# Mutating a nanobody against a STAS domain-containing protein

The target is a STAS domain-containing protein: MTFFPTPHDLPECTLLGFPSEIDLSNADVVLVGALDVVDARRDRLRLLVLDLTRTHFMDSQGVRVIAGLRVRLPRPAQLRVAARPEGMASRVLELTGMRRDVPVYDNLAEAIES

The starting nanobody, numbered sequentially rather than by an antibody scheme: QLQLQESGPGLVKPSETLSLTCTVSGGSISDIDPFWSWIRQPPGKGLEWIGHIFFGELTDYNPSLENRVTISVDTSKNQFSLKLSSVTAADTAVYYCARSVGRRSPSGEFDYRGQGTLVTVSS

Here is the predicted structure of the unmutated complex.
């Protein structure tokens, strides 16, 4: 599991780094691992940022992980995504319509600060 | 039930473009989960993955072939196509179109595959 490269030191904001590739082979592991982090921070979590800026490949399974996190994230926590504007992950989020449901930012700094 | 059928010329001259079409029936080329793939088997050799298309426009190609390969979709005909340019005798093979639900292990993980069509590159 390559999910947690950058633990955040503020419990109100959590950064979760997605793997370089996400597909059927790892989607369930990524989702379960992300939910474990969310559960550990439940009462104090205000912002969850998914860092896809290093994700070079993503298919519909990666979109399902993001959708699954969105549905299961306890209020009032917000979900945001960072993805490179020229990258495949950004294009997949566009083609599937996920951008209507989750804010997507061009870089990690914007996702955190918005 | 989903069926895949290859069509195209069985003989192509060296330096020309090999062009094949896969017609999909019993399912939709527009489904978002599948990868629509081309593979080939040269005489006496194993299967070689050529590439695939997904989400109607995103492609991955075998790096050894990528400069010569184009895969495209025609949703109105429920078809996807292969063009392989500048062919040589080394491109003689049985060509198959195929579907998979995952990107990995394309030769061993196709859930549907066409019957295959022999394409001979000869003068």
């Amino acid at each position: 599991m390559t999910f947690f490269p950058t633990p955040h030191d503020l419990p109100e904001c959590t950064l979760l780094g997605f793997p370089s590739e996400i597909d059927l082979s790892n989607a369930d592991v990524v989702l379960v691992g992300a939910l474990d982090v969310v559960d550990a921070r439940r009462d104090r979590l205000r912002l969850l940022v998914l860092d896809l800026t290093r994700t070079h490949f993503m298919d519909s399974q990666g979109v399902r992980v993001i959708a699954g996190l969105r549905v299961r994230l306890p209020r009032p926590a917000q979900l945001r995504v960072a993805a490179r504007p020229e990258g495949m992950a950004s294009r997949v989020l566009e083609l599937t319509g996920m951008r209507r449901d989750v804010p997507v930012y061009d870089n990690l700094a914007e996702a955190i600060e918005s | 039930q989903l069926q895949l059928q290859e069509s195209g010329p069985g003989l192509v001259k060296p330096s020309e473009t090999l062009s094949l079409t896969c017609t999909v029936s019993g399912g939709s080329i527009s489904d978002i989960d599948p990868f629509w793939s081309w593979i080939r088997q040269p005489p006496g050799k194993g299967l070689e993955w050529i590439g695939h298309i997904f989400f109607g426009e995103l492609t991955d190609y075998n790096p050894s072939l990528e400069n010569r390969v184009t895969i495209s979709v025609d949703t109105s005909k429920n078809q996807f196509s292969l063009k392989l340019s500048s062919v040589t005798a080394a491109d003689t093979a049985v060509y198959y179109c195929a579907r998979s639900v995952g990107r990995r292990s394309p030769s061993g993980e196709f859930d549907y595959r066409g019957q295959g069509t022999l394409v001979t590159v000869s003068s």

Every structure and binding outcome here is a computed prediction, not a measurement.

## Design 1: D60E

Binder D60, in CDR2, only grazes target F57. What does a side chain one carbon longer do?

Result: Predicted affinity increases sharply, and this becomes the working design. E60 now rests against target F57. The charge is unchanged, so the extra reach is the likely reason.

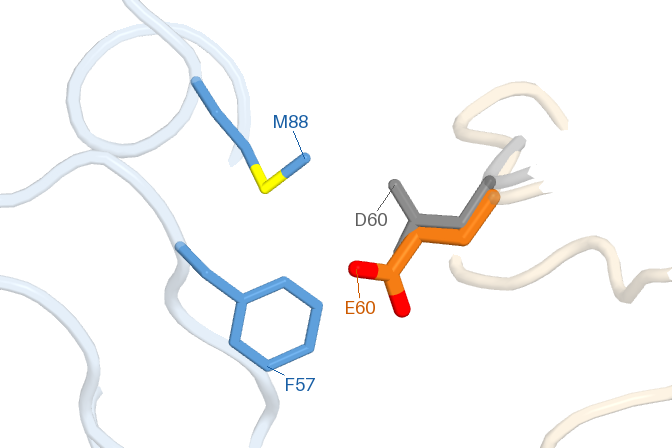
D60E beside target F57 and M88, with the old side chain gray, the new one orange and target residues blue. Each close-up shows one of several predicted models, with close polar atoms joined by dashes; some don't hold up in repeat predictions, and the text doesn't count them.

## Design 2: I29V, E60D, E109N

Binder E60 lies against target F57, while I29 and E109 make no lasting contact. What happens when all three shrink?

Result: Predicted affinity decreases steeply, and the mutations are dropped. No reliable binding pose emerges, but undoing D60E is a plausible cause.

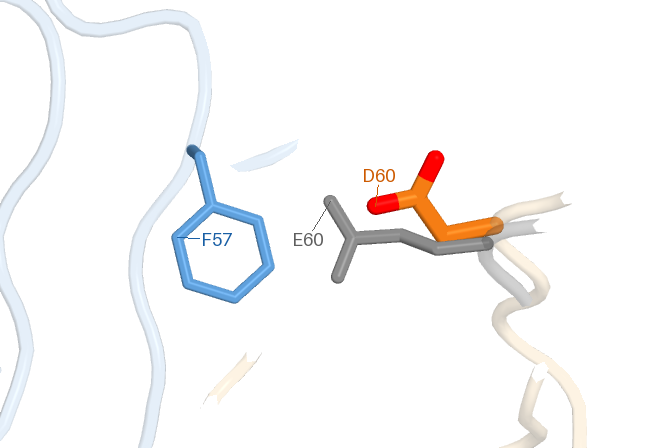
E60D beside target F57.

## Design 3: F55L, E57D, R103L

Binder F55 touches target D59, S60, V92 and T96. Binder E57 forms a salt bridge with target R91 and touches L95, while binder R103 pairs with target E21 and D23 and touches F57. How do smaller replacements fare?

Result: There is a large decrease in predicted affinity, with no dependable pose, so the working design stays. Disrupted salt bridges may be responsible.

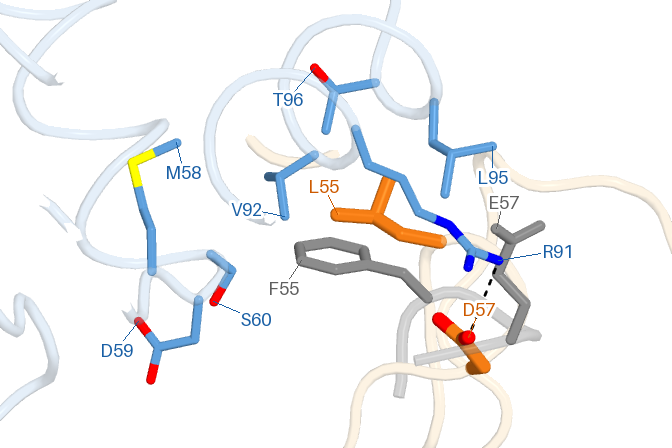
F55L and E57D near target D59, R91, V92 and L95.

## Design 4: F54I, F55L, E109Y

Binder F54 sits on target F57 and M88, binder F55 spans target D59, S60, V92 and T96, and E109 has no steady partner. What if both rings become aliphatic and E109 becomes aromatic?

Result: Predicted affinity holds about level, and nothing is kept. I54 meets target D59, and L55 retains target V92 and T96. New contacts, from binder I32 to target S60 and binder L58 to target M88, may offset those lost.

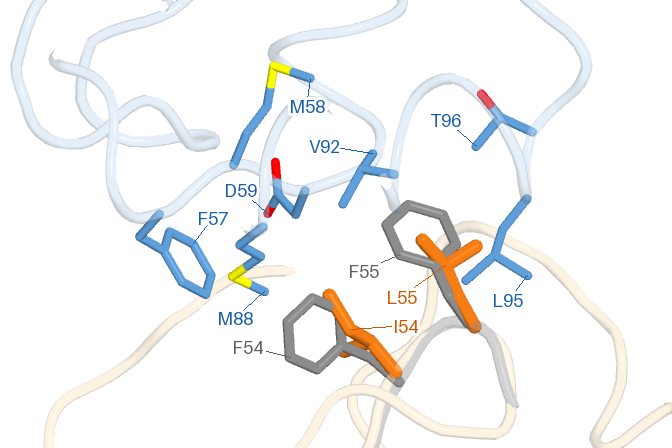
F55L and F54I near target F57, D59, V92 and T96.

## Design 5: E60A

Binder E60 leans on target F57. What does trimming it to alanine do?

Result: Predicted affinity decreases greatly, so E60 stays. The model finds no convincing pose, and alanine, like aspartate, is probably too short to engage the target's ring.

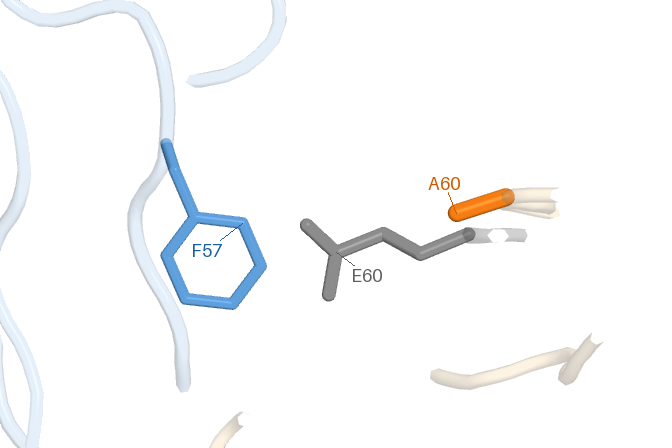
E60A beside target F57.

## Design 6: D33L, E57K, R103Y

Binder D33 hydrogen-bonds to target S60 and pairs with R64. Binder E57 pairs with target R91, and binder R103 with target E21 and D23. What follows from removing two charges and reversing another?

Result: The design is discarded after a large decrease in predicted affinity. It has no trustworthy pose. Lost charge pairing is a likely cause, and K57 may also repel target R91.

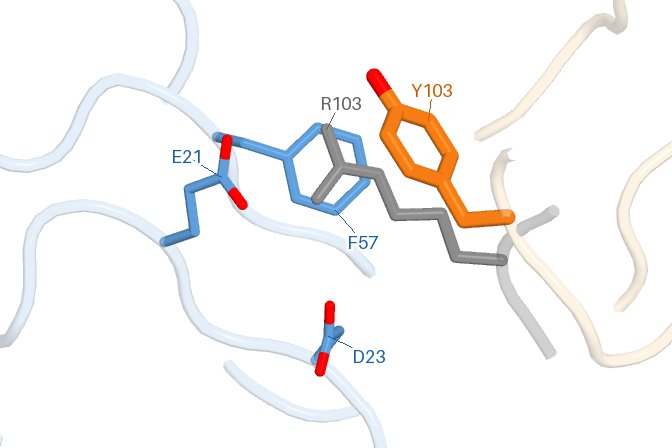
R103Y, overlaid on the earlier pose, near target E21, D23 and F57.

## Design 7: F35Y, F55L, L58I

Binder F35 contacts target F57 and D59, binder F55 covers target D59, S60, V92 and T96, and binder L58 touches target L95. What comes of adding a hydroxyl and reshaping two hydrophobic side chains?

Result: Predicted affinity increases strongly, and all three mutations join the working design. Y35 keeps its packing and adds a hydrogen bond to target D59. L55 sits on target V92 and T96, and I58 reaches both target M88 and L95. Binder I32 gains target S60, while binder F54 leaves target M88. A better fit against this helical patch may help, as may the hydrogen bond, but no mutation can be credited alone.

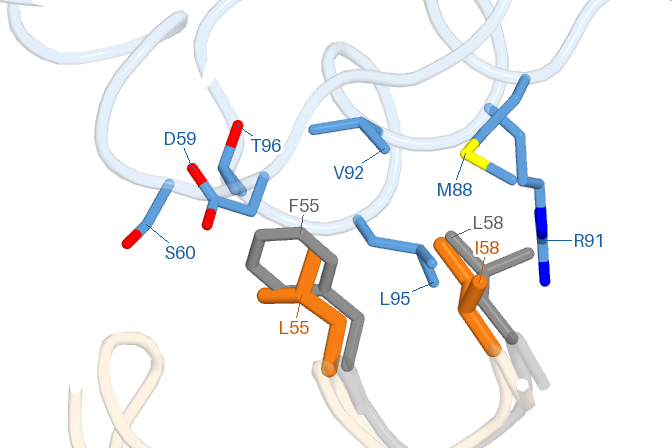
F55L and L58I near target M88, V92, L95 and T96.

## Design 8: I29V

Binder I29, in CDR1, has no consistent contact with the target. Does removing one carbon matter?

Result: Predicted affinity is essentially unchanged, and I29 stays. Valine also lacks a steady partner, which probably explains why.

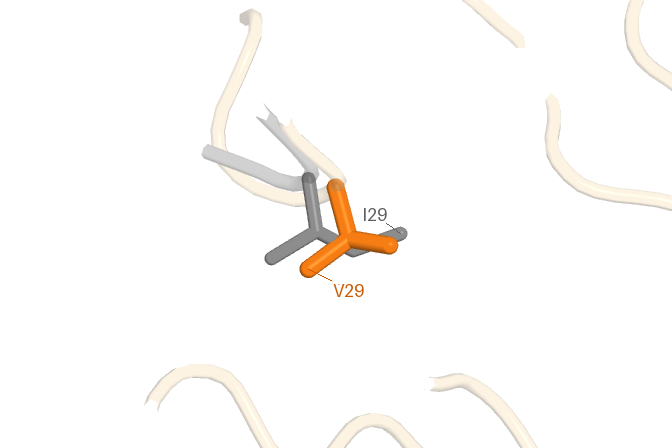
I29V, with no target residue close enough to draw.

## Design 9: D33N, F54L, I58M

Binder D33 engages target S60 and R64, binder F54 touches target F57 and D59, and binder I58 touches target M88 and L95. How do three chemically related substitutes do?

Result: Predicted affinity decreases sharply, and none is kept. N33 still hydrogen-bonds to target S60 but loses the salt bridge, and L54 loses target F57. The new methionine touches target M88 and V92, while binder L55 loses target T96. The missing charge is one plausible cause among several.

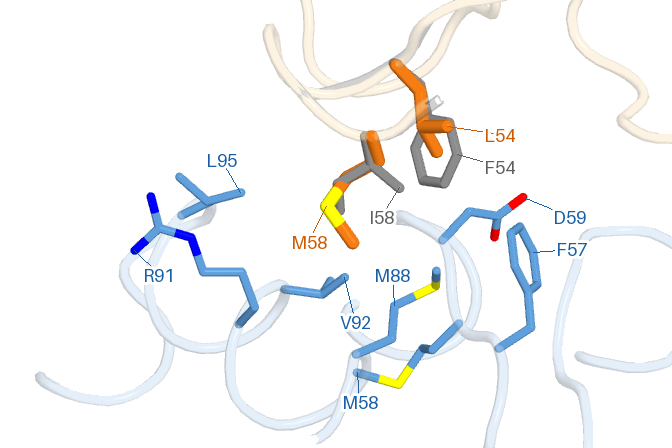
I58M and F54L near target F57, D59, M88 and V92.

## Design 10: L55N

Binder L55 nestles against target V92 and T96. What does a polar residue of similar size do here?

Result: A steep decrease in predicted affinity leaves L55 in place. N55 only brushes target S60, L95 and T96, although binder I58 gains target R91. Since phenylalanine and leucine both pack here, the site appears to need a hydrophobic side chain.

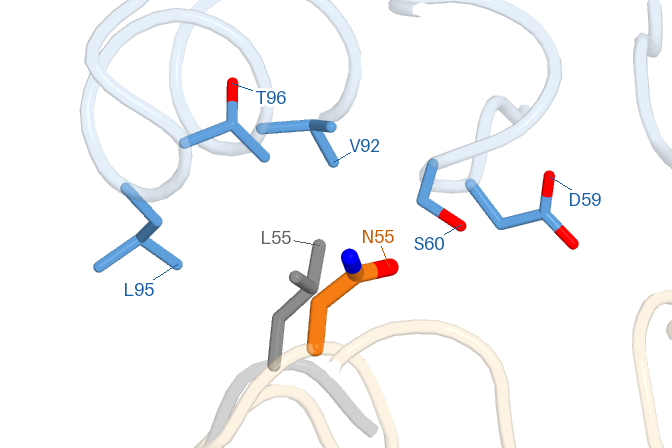
L55N near target S60, V92, L95 and T96.

## Design 11: F54E, E57H, R103Y

Binder F54 lies on target F57 and D59. Binder E57 bridges to target R91, and binder R103 to target E21 and D23. What if the charges are redistributed?

Result: Predicted affinity decreases heavily, and the working design stands. No reliable pose is found. Lost salt bridges and an acid placed near target D59 could both contribute.

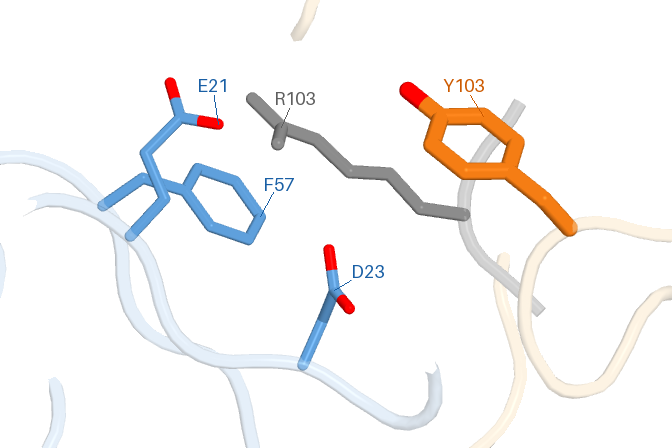
R103Y, overlaid on the earlier pose, beside target E21, D23 and F57.

## Design 12: Y35L

Binder Y35 contacts target F57 and D59, hydrogen-bonding to the latter. How does leucine compare?

Result: Predicted affinity barely moves, and Y35 is retained. L35 only skims those residues, and binder R103 loses its bridge to target D23. However, binder F54 gains target M88, and binder I58 gains target R91 and V92. These contacts may compensate, and the hydrogen bond looks dispensable.

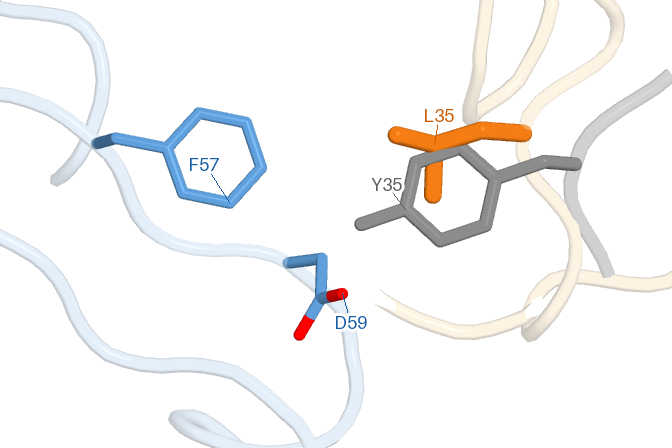
Y35L beside target F57 and D59.

## Design 13: I32H, Y35W, E60Y

Binder I32 touches target S60, binder Y35 meets target F57 and D59, and binder E60 also rests on F57. What happens with bulkier aromatic residues at all three?

Result: The decrease in predicted affinity is large, and the mutations are set aside. Crowding is possible, but there is no dependable pose to confirm it.

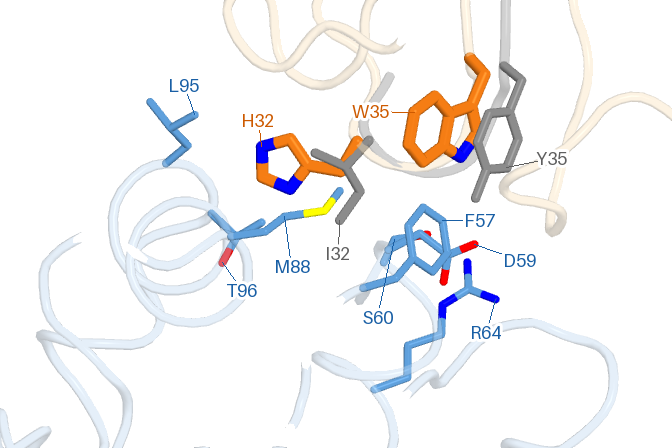
Y35W and I32H near target F57, D59, S60 and R64.

## Design 14: I58Y

Binder I58 lies against target M88 and L95. How does tyrosine fit?

Result: Predicted affinity decreases, so I58 stays. Y58 touches target M88, R91 and V92, and binder I32 and F54 gain target T96 and M88, respectively. Yet binder L55 loses target T96, and binder E60 loses target F57. The ring may shift the nanobody away from more valuable contacts.

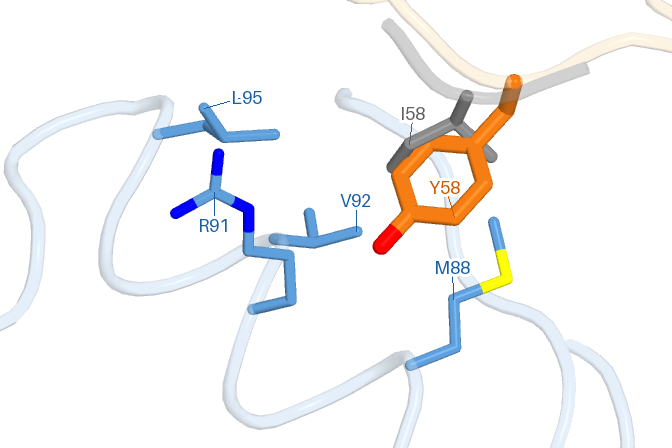
I58Y near target M88, R91, V92 and L95.

## Design 15: I29V, Y35F, E60D

Binder I29 has no steady partner, Y35 hydrogen-bonds to target D59, and binder E60 touches target F57. What does a small trim to each do?

Result: Predicted affinity decreases, and the working design is unchanged. V29 remains unengaged, F35 packs without the hydrogen bond, and D60 loses target F57, though binder L55 gains target L95. Designs 1, 8 and 12 point to E60D as the likeliest cause.

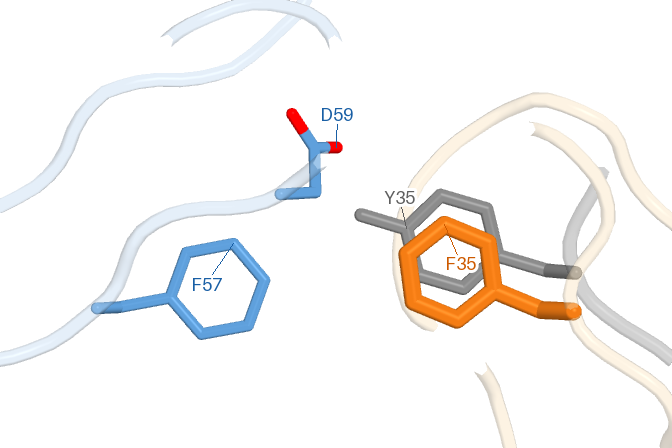
Y35F beside target F57 and D59.

## Design 16: I32L, F54R, V101L

Binder I32 contacts target S60, binder F54 contacts target F57 and D59, and binder V101 grazes target L24. What do two leucines and an arginine bring?

Result: Predicted affinity decreases sharply, and the design is dropped. The nanobody adopts a different pose. L32 lies against target L16, F18, V30 and G33, with a backbone hydrogen bond to G17. R54 just brushes target P19, and binder L101 has no stable contact. Arginine may suit the original site poorly, but its effect is not isolated.

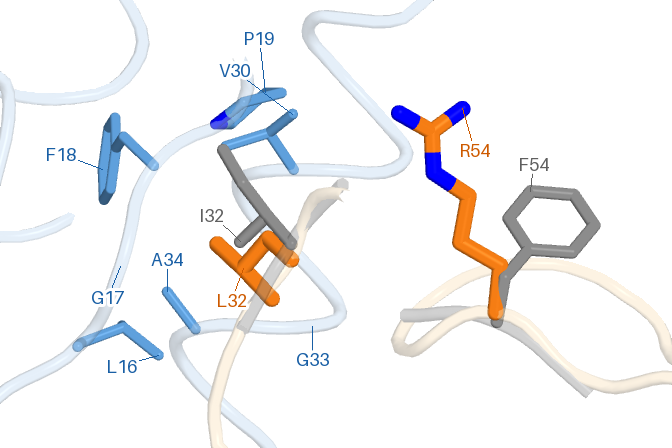
I32L and F54R near target L16, F18, P19 and V30, with the old binder overlaid on the new pose.

## Design 17: G102F

Binder G102, in CDR3, scarcely reaches target L24. What does adding a ring do?

Result: Predicted affinity stays about the same, and glycine remains. F102 does pack against target L24, and the contacts do not explain why this brings no gain.

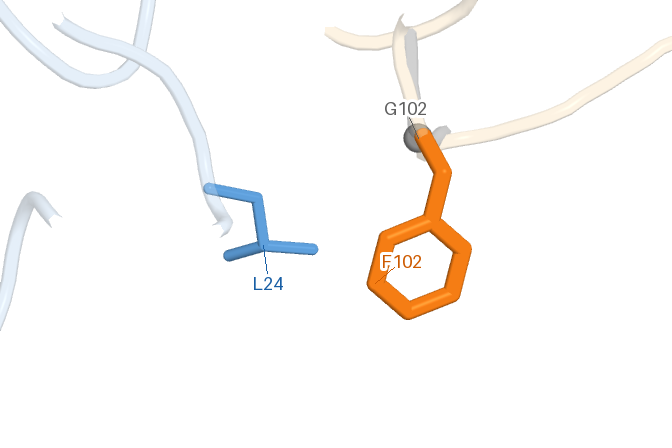
G102F beside target L24.

## The final design: F35Y, F55L, L58I, D60E

Design 7 is the best overall, with a confidently modelled interface and far higher predicted affinity than the start.

Its sequence: QLQLQESGPGLVKPSETLSLTCTVSGGSISDIDPYWSWIRQPPGKGLEWIGHIFLGEITEYNPSLENRVTISVDTSKNQFSLKLSSVTAADTAVYYCARSVGRRSPSGEFDYRGQGTLVTVSS

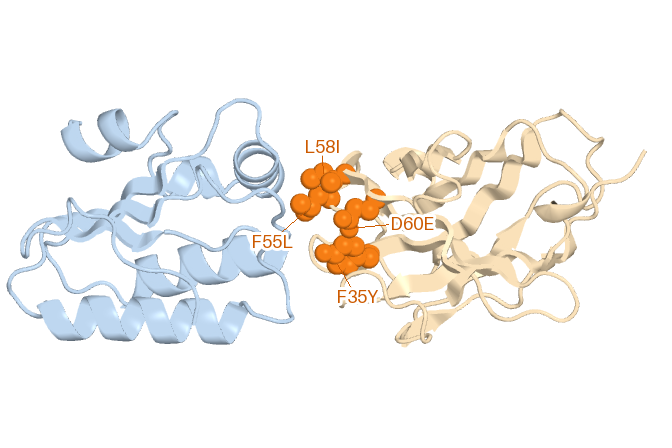
The final complex, with the target pale blue, the binder pale orange and side chains that differ from the start as orange spheres.

## What this target wants

The predictions favor hydrophobic packing against target M88, V92, L95 and T96, supplied by binder L55 and I58. They also favor surrounding target F57 with binder Y35, F54, E60 and R103. Glutamate at binder position 60 has the clearest support, beating both aspartate and alanine, while position 35 also tolerates leucine.

Complementary charges complete the modelled interface: binder D33 with target R64, binder E57 with target R91, and binder R103 with target E21 and D23. Every design altering them has much lower predicted affinity, though none changes one alone.

On the binder, the predictions argue against disrupting those charges, shortening E60, making position 55 polar or putting tyrosine at 58. An added contact, like the one G102F makes, does not by itself increase predicted affinity.